# Varying a minibinder against an HTH marR-type domain-containing protein

Target, an HTH marR-type domain-containing protein: MSEHEAITVGGGPEQVGLSFLTAAYGVREEVDRSMLSAAGLSLSRTKVLQVLAARGALHQAQLADALGQAPRSVTQMVAGLERIGLVARAEDADDRRRKTVSLTDQGRTTLAAAEQAGTHTLRRLFGSLDSQQLTSLRALLAHLDAALER

Starting binder: GPLENYLRQVERHTRMFPEKVAIIRRHVEAQGEAKGIPLEEQERQFQDGYNEQLADYKEIMAGLEVIYRLQ

A model of the two together, with the target as the first chain:
């Protein structure tokens, strides 16, 4: 078998993309596990708190849009977060059918702990790459981002 | 190859799901004990976390299968 044929069989761009997706699931799940362990907060719930921390109080529809998730899923996540004291819901002064969601002080503290755990985990997972490898990976991911164009 | 990678990922996520459920249970129980939360509310908090993790688990397993079948 020629060297050309072996390279073609082993390295098609679609195979690289499938490997990337598989690895991304693994990284996502490890970050999730570490955030749960450190803060009792899943990655999905952490994202909700991050959006609120960055943008302030939001209506649930705005939060759903920011998260790219179905409104029903966001409603359930917000209800769970409210039950454990990390967010608060209030009726909108101008429209009682709309609820405003905001981050509580306990929510800010819990978010910080989850973010620290996530950062630590990413440093652990990517820490075996040297600076040249990290620079190359960053450049390759930038090319992928450009190809995805919003 | 692709089958070996798929089976490895299935094994990893299948093992990780009950680990996450156990972590959630311990956190709910610890908070409940520390703050005097009634057992009924502790069960509700646990169920919220469990349902979320179950949904994530199902999505990941379905995604891994799609990825494998595209190869």
């Amino acid at each position: 078998m020629s060297e050309h044929e072996a390279i073609t069989v082993g390295g098609g761009p679609e195979q690289v993309g499938l490997s990337f997706l598989t690895a991304a699931y693994g990284v996502r799940e490890e970050v999730d596990r570490s955030m749960l362990s450190a803060a009792g907060l899943s990655l999905s719930r952490t994202k909700v708190l991050q959006v609120l921390a960055a943008r302030g109080a939001l209506h649930q529809a705005q939060l759903a849009d920011a998260l790219g998730q179905a409104p029903r899923s966001v409603t359930q996540m917000v209800a769970g977060l409210e039950r454990i004291g990390l967010v608060a819901r209030a009726e909108d002064a101008d429209d009682r059918r709309r609820k405003t969601v905001s981050l509580t002080d306990q929510g800010r503290t819990t978010l910080a702990a989850a973010e620290q755990a996530g950062t630590h985990t990413l440093r652990r997972l990517f820490g075996s790459l040297d600076s040249q490898q990290l620079t190359s990976l960053r450049a390759l991911l930038a090319h992928l981002d450009a190809a995805l164009e919003r | 190859g692709p089958l070996e990678n798929y089976l490895r990922q299935v094994e990893r996520h299948t093992r990780m799901f009950p680990e996450k459920v156990a972590i959630i249970r311990r956190h709910v129980e610890a908070q409940g004990e520390a703050k005097g939360i009634p057992l009924e509310e502790q069960e509700r908090q646990f169920q919220d976390g469990y349902n979320e993790q179950l949904a994530d688990y199902k999505e990941i397993m379905a995604g891994l299968e799609v990825i494998y079948r595209l190869q």

Every structure and outcome here is computed, and none is measured.

## Variant 1: G49A

Binder Gly49, in helix 2, only grazes target Arg45. What does adding a methyl group do?

Prediction: Predicted affinity rises, and this variant becomes the current lead. Ala49 still only grazes the arginine, while contacts shift elsewhere. Alanine probably helps by steadying the helix, which flexible glycine does poorly.

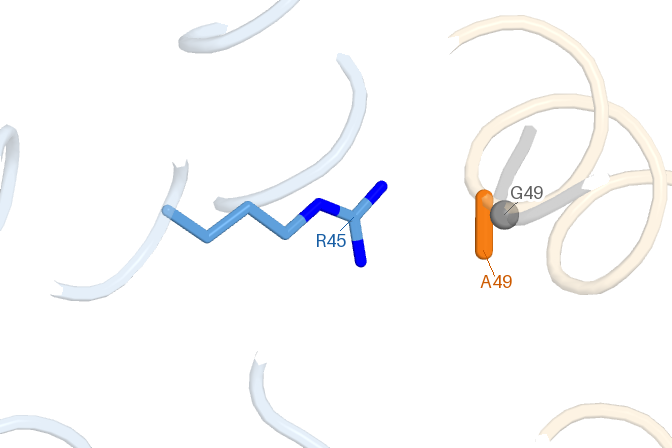
G49A beside target Arg45, with the old side chain gray, the new one orange and the target blue. The close-ups each come from a single predicted structure, whose polar contacts are dashed; some don't hold up in repeat predictions, and the text doesn't count them.

## Variant 2: D56S

Binder Asp56, in helix 2, forms a salt bridge with target Arg28 but lies near the like-charged target Asp32. How does neutral serine fare?

Prediction: The calculation strongly disfavors it. Ser56 hydrogen-bonds to target Arg28, apparently a poor substitute for what the carboxylate provides.

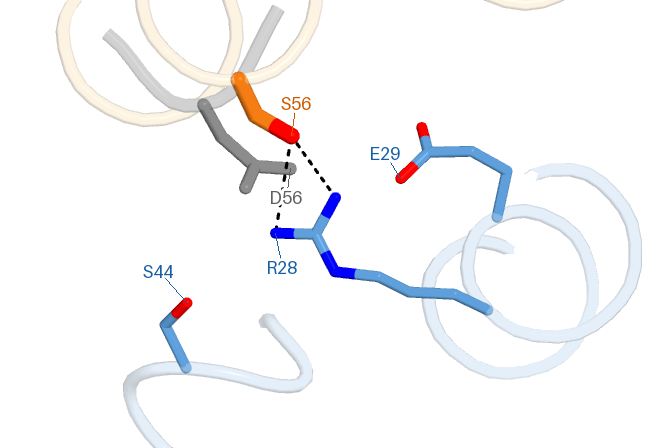
D56S with target Arg28, Glu29 and Ser44.

## Variant 3: L70S

Near the end of helix 2, binder Leu70 rests against target Leu18. What happens with a small polar residue here?

Prediction: The change is favored by the calculation and joins the current lead. Ser70 still touches target Leu18, and the contacts do not explain the gain.

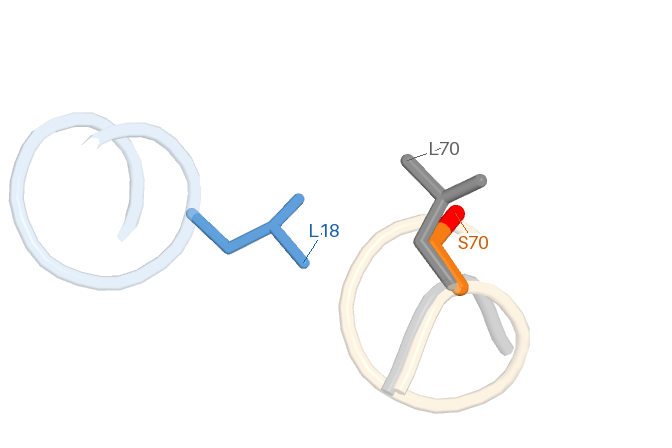
L70S beside target Leu18.

## Variant 4: Q9N

Binder Gln9, in helix 1, lies against target Thr22. Does shortening this amide matter?

Prediction: Predicted affinity holds about level, and the change is not kept. Asn9 reaches the same threonine, so either length seems to serve.

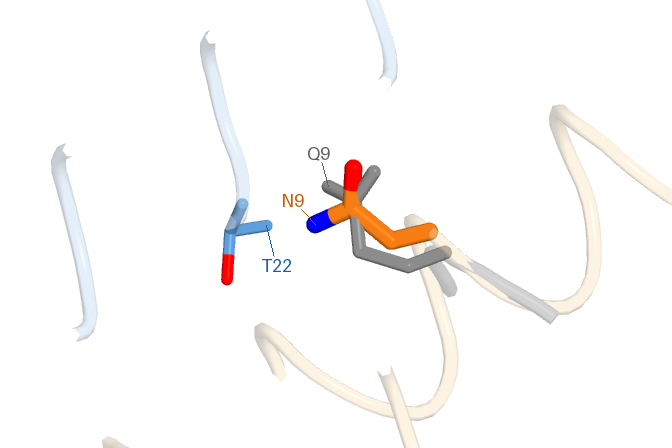
Q9N beside target Thr22.

## Variant 5: Q9K, D48L, E52T and Q53K

Binder Gln9 touches target Thr22. In helix 2, binder Asp48 pairs with target Arg83, binder Glu52 with target Arg45 and Ser42, and binder Gln53 with target Asp32. What if all four are replaced?

Prediction: Predicted affinity falls steeply, and no reliable binding pose emerges. Losing the acidic groups that face the target's arginines is a plausible cause, though no single change can be blamed.

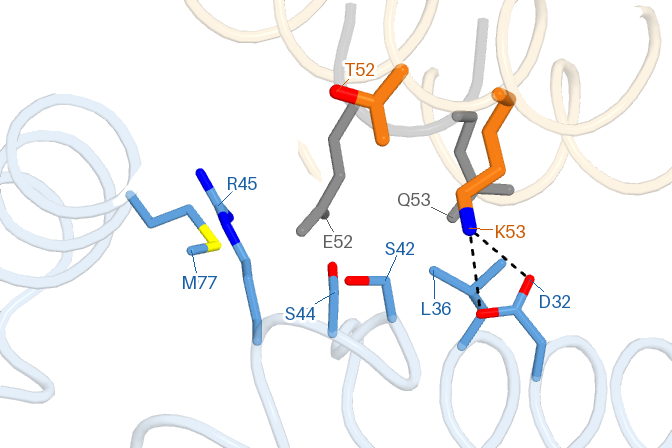
Q53K and E52T with target residues including Asp32, Ser42 and Arg45.

## Variant 6: M16I

Binder Met16, in helix 1, leans on target Glu29. How does branched isoleucine compare?

Prediction: The calculation has no clear preference, so methionine stays. Ile16 touches target Arg33 as well as Glu29, but binder Ile60 loses its contact with that glutamate, and the shifts may cancel.

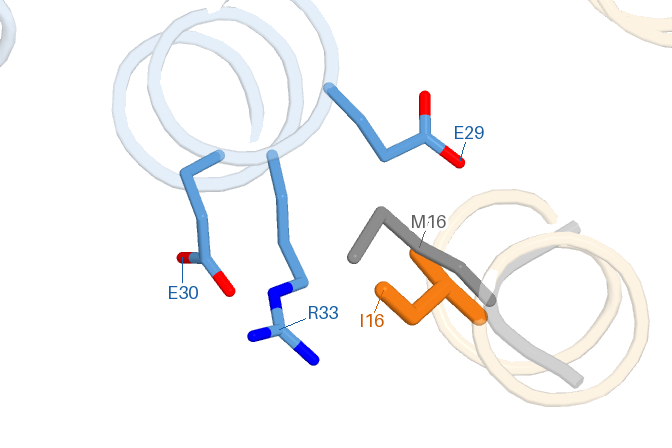
M16I with target Glu29, Glu30 and Arg33.

## Variant 7: K20Y, I24F, E41D and E52N

Binder Lys20 forms salt bridges with target Glu29 and Asp32, and binder Ile24 touches target Leu36. Binder Glu41 and Glu52 meet target Arg83 and Arg45, respectively. What comes of aromatic rings in helix 1 and shorter side chains in helix 2?

Prediction: The combination is heavily disfavored by the calculation, which cannot place the binder with confidence. Removing the charges at binder positions 20 and 52 may contribute, as may the added bulk.

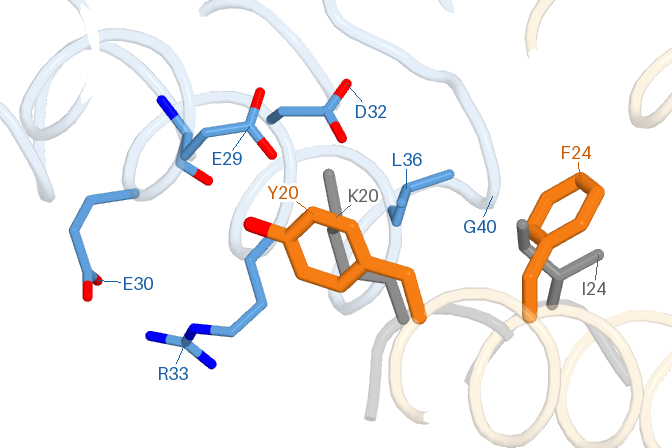
K20Y and I24F laid onto the earlier design's pose, near target Glu29, Asp32, Arg33 and Leu36.

## Variant 8: E11R

Binder Glu11, in helix 1, has no lasting contact with the target. What does reversing its charge do?

Prediction: Computed affinity is essentially unchanged, and the current lead stands. Arg11 finds no steady partner either, which suggests that this position lies outside the interface.

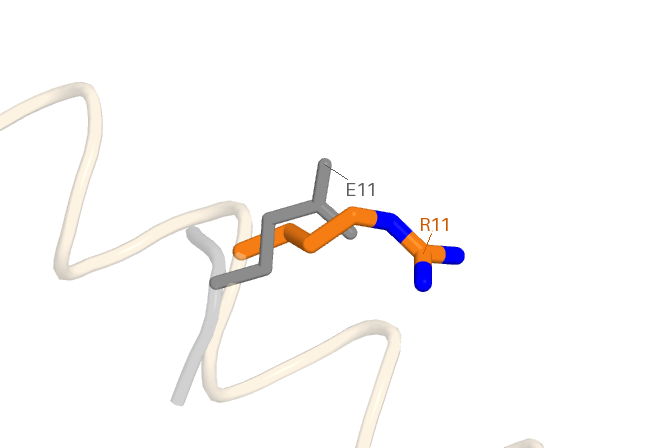
E11R, with no target residue near enough to draw.

## Variant 9: M16N, I23W, K35H and E52Y

Binder Met16 touches target Glu29, binder Ile23 meets target Arg33 and Leu36, and binder Lys35 brushes target Gln106. Binder Glu52 bonds with target Ser42 and Arg45. How does the design respond to replacing them together?

Prediction: A large fall in predicted affinity follows, and the pose is uncertain. The lost salt bridge or crowding by the new rings could be responsible, but their effects cannot be separated.

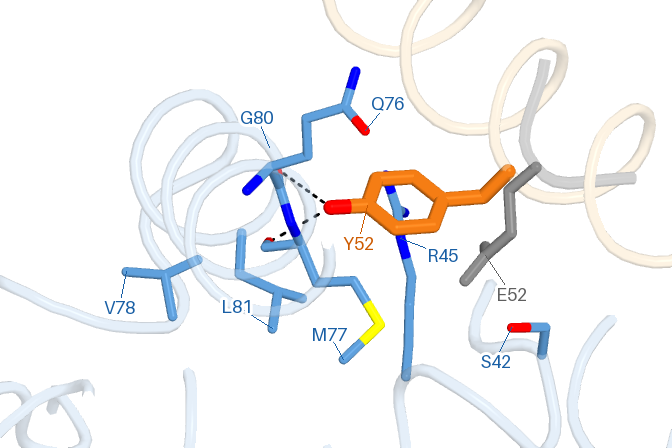
E52Y with target residues including Ser42, Arg45 and Met77.

## Variant 10: Q9L, K20L, I23R and Q71H

Binder Gln9 and Gln71 touch target Thr22 and Leu18, respectively. Binder Lys20 pairs with target Glu29 and Asp32 and, like binder Ile23, lies against target Arg33 and Leu36. What do these four changes bring?

Prediction: Modelled affinity falls sharply, with no dependable pose to inspect. Possibly the leucine at binder position 20 leaves the target's acids unpaired, or binder Arg23 repels target Arg33.

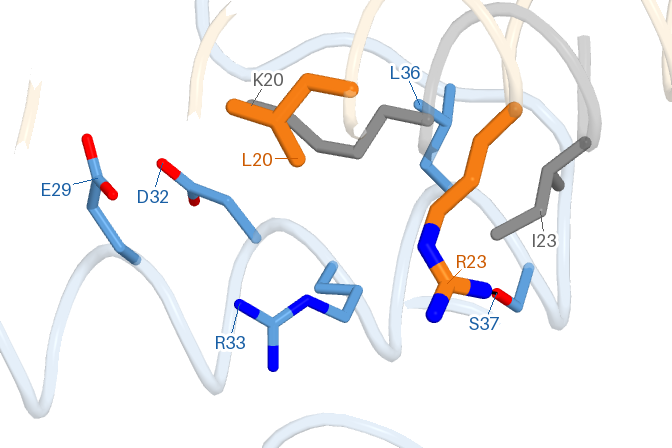
K20L and I23R with target Glu29, Asp32, Arg33, Leu36 and Ser37.

## Variant 11: I60W

Binder Ile60, in helix 2, sits against target Tyr25 and Glu29. What is the effect of a large aromatic side chain?

Prediction: Tryptophan is strongly disfavored by the calculation. Trp60 keeps contact with target Tyr25 but not Glu29, and binder His13 loses its hold on that tyrosine. The ring may be too bulky for this space.

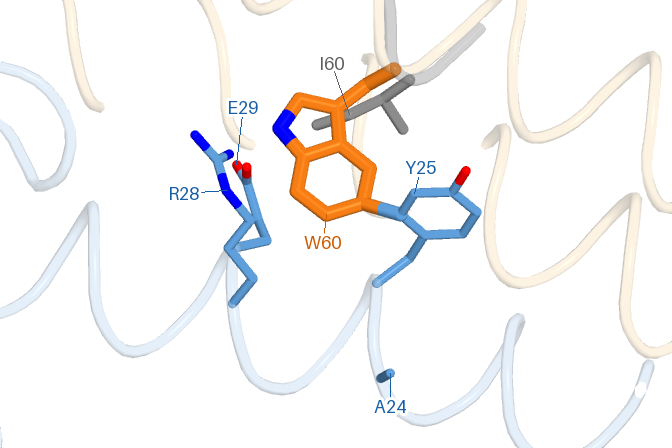
I60W with target Ala24, Tyr25, Arg28 and Glu29.

## Variant 12: E52A

Binder Glu52 hydrogen-bonds to target Ser42 and lies along target Arg45, forming a salt bridge. What if it is trimmed to alanine?

Prediction: Predicted affinity falls a long way. Ala52 makes no persistent contact with the target. This single change points to the glutamate as an anchor, and its loss may partly explain variants 5, 7 and 9.

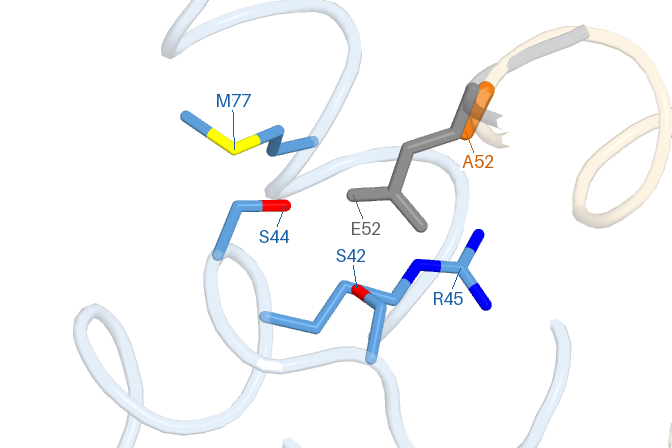
E52A with target Ser42, Ser44, Arg45 and Met77.

## Variant 13: D56M

In the current lead, binder Asp56 remains close to the negative charge of target Asp32. How does nonpolar methionine do in its place?

Prediction: The calculation disfavors it by a wide margin and gives no trustworthy pose. Taken with D56S, this suggests that an acid near target Arg28 is worth more than relief from repulsion, although the current lead's contacts alone do not show why.

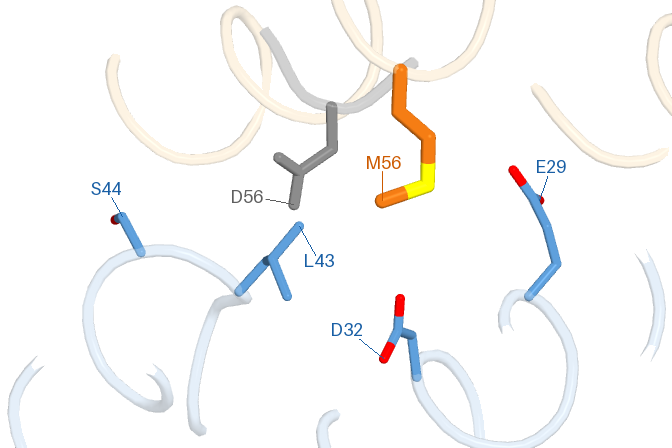
D56M with target Glu29, Asp32, Leu43 and Ser44.

## Variant 14: E52W

Binder Glu52 offers its carboxylate to target Ser42 and Arg45. What happens when a broad ring takes its place?

Prediction: Computed affinity falls. Trp52 gives up those partners and rests on target Met77. This nonpolar contact may recover part of what alanine lost, but it seems unable to replace the charge pair.

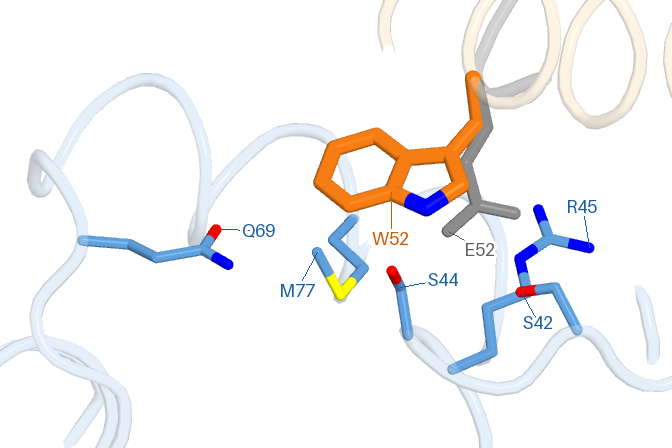
E52W with target residues including Ser42, Arg45 and Met77.

## Variant 15: H27R

Binder His27, in helix 1, lies over target Gly40 in a loop. How does long, positive arginine fare there?

Prediction: It is disfavored by the calculation. Yet Arg27 touches target Ala39 and Gly40 and hydrogen-bonds to the backbone of target Ser37. The contacts do not account for the loss, though pinning down a flexible, charged side chain may carry a cost.

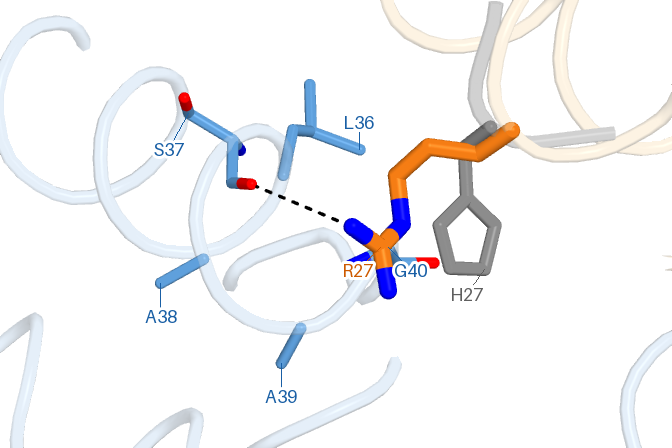
H27R with the target stretch from Leu36 to Gly40.

## Variant 16: Q9N, M16I, I60T and S70L

Binder Gln9, Met16 and Ser70 touch target Thr22, Glu29 and Leu18, respectively, and binder Ile60 meets target Tyr25 and Glu29. What results from combining two earlier changes with threonine at 60 and a return to leucine at 70?

Prediction: Predicted affinity rises, and all four changes enter the current lead. Binder Asn9 and Leu70 keep the same partners, binder Ile16 adds target Arg33, and binder Thr60 retains only target Tyr25.

Q9N and M16I were each neutral alone, and S70L undoes a favored change. The smaller, more polar Thr60 is therefore a tempting explanation, but it is not tested alone, so the credit belongs to the combination.

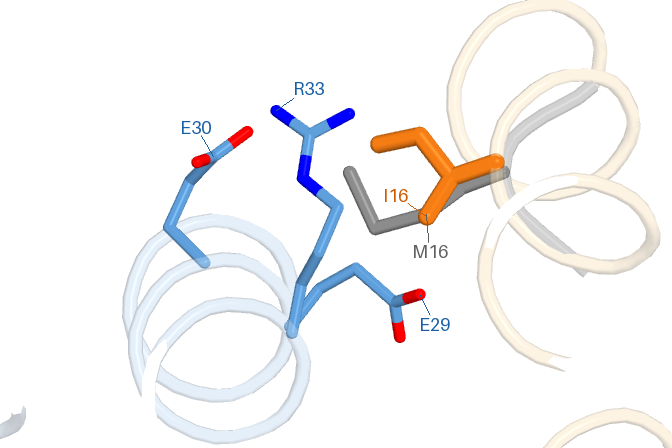
M16I with target Glu29, Glu30 and Arg33.

## Variant 17: I67Q

Binder Ile67, in helix 2, nestles among target Leu18, Leu21 and Tyr25. What does a polar amide do here?

Prediction: Modelled affinity falls. Gln67 keeps these neighbors and adds a hydrogen bond to target Thr22, while binder Glu52 loses its bond to target Ser42. Burying an amide in this greasy patch probably costs more than the new bond returns.

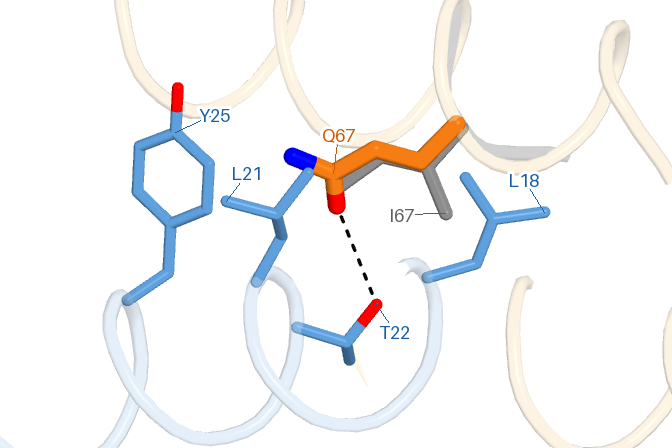
I67Q with target Leu18, Leu21, Thr22 and Tyr25.

## Variant 18: Q71L

Gln71, at the binder's tip just beyond helix 2, touches target Leu18. How does leucine compare?

Prediction: The calculation disfavors the change. Leu71 makes no stable contact with the target, so a nonpolar side chain at this loose end may simply be left exposed.

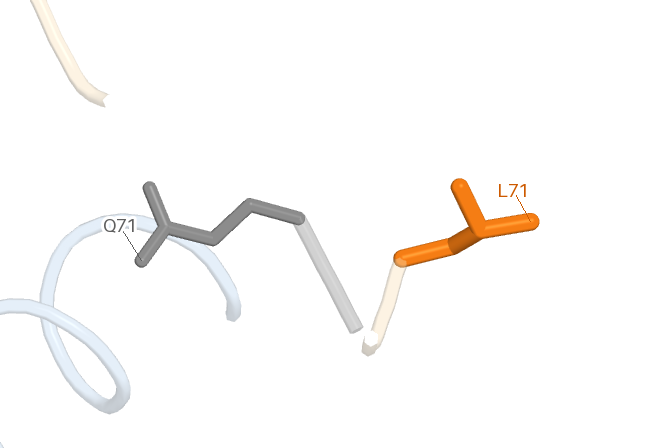
Q71L, with the old binder laid onto the new pose and no target residue near enough to draw.

## Variant 19: D48L

Binder Asp48 forms a salt bridge with target Arg83. What follows from exchanging the acid for leucine?

Prediction: Predicted affinity hardly moves, and aspartate is retained. Leu48 lies against the same arginine, so nonpolar contact may make up for the lost charge pair.

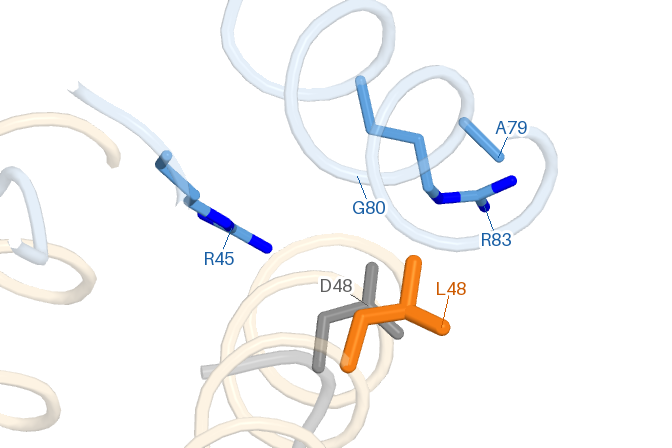
D48L with target Arg45, Ala79, Gly80 and Arg83.

## The final design: Q9N, M16I, G49A and I60T

Variant 16 is the best overall, with a confidently modelled interface and a predicted affinity far above that of the start.

Final binder: GPLENYLRNVERHTRIFPEKVAIIRRHVEAQGEAKGIPLEEQERQFQDAYNEQLADYKETMAGLEVIYRLQ

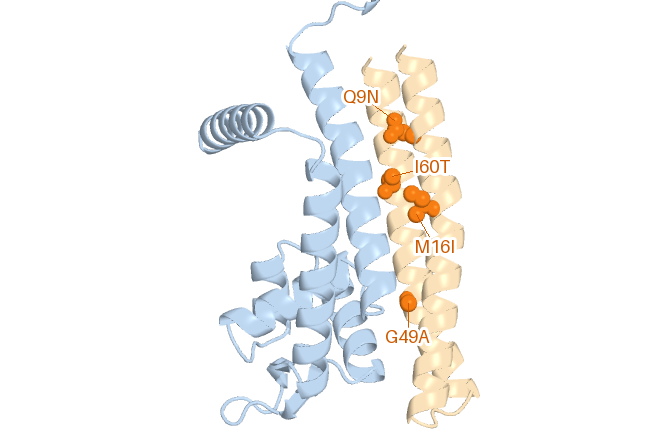
The final complex, with the target pale blue, the binder pale orange and side chains that differ from the start as orange spheres.

## What this target wants from a binder

The predictions favor acidic side chains at binder positions 52 and 56. Binder Glu52 engages target Ser42 and Arg45, and binder Asp56 is preferred to serine or methionine despite its nearness to target Asp32. The salt bridge from binder Asp48 to target Arg83 appears more dispensable.

Toward the end of helix 2, the calculation favors nonpolar Ile67 against target Leu18, Leu21 and Tyr25, and glutamine over leucine at the binder's tip. Binder position 60 suits a compact residue such as threonine or isoleucine, and position 49 prefers alanine to glycine.

On helix 1, the favored design pairs Lys20 with target Glu29 and Asp32 and sets binder Ile23 and Ile24 against target Leu36, although these positions were changed only in groups. Histidine is preferred to arginine at binder position 27, while positions 9, 11 and 16 tolerate the single changes tried.

The predictions argue against removing the key acids, putting a bulky ring at binder position 60, or placing an amide at 67. They also warn against trusting an added hydrogen bond, since both H27R and I67Q gain one while predicted affinity falls.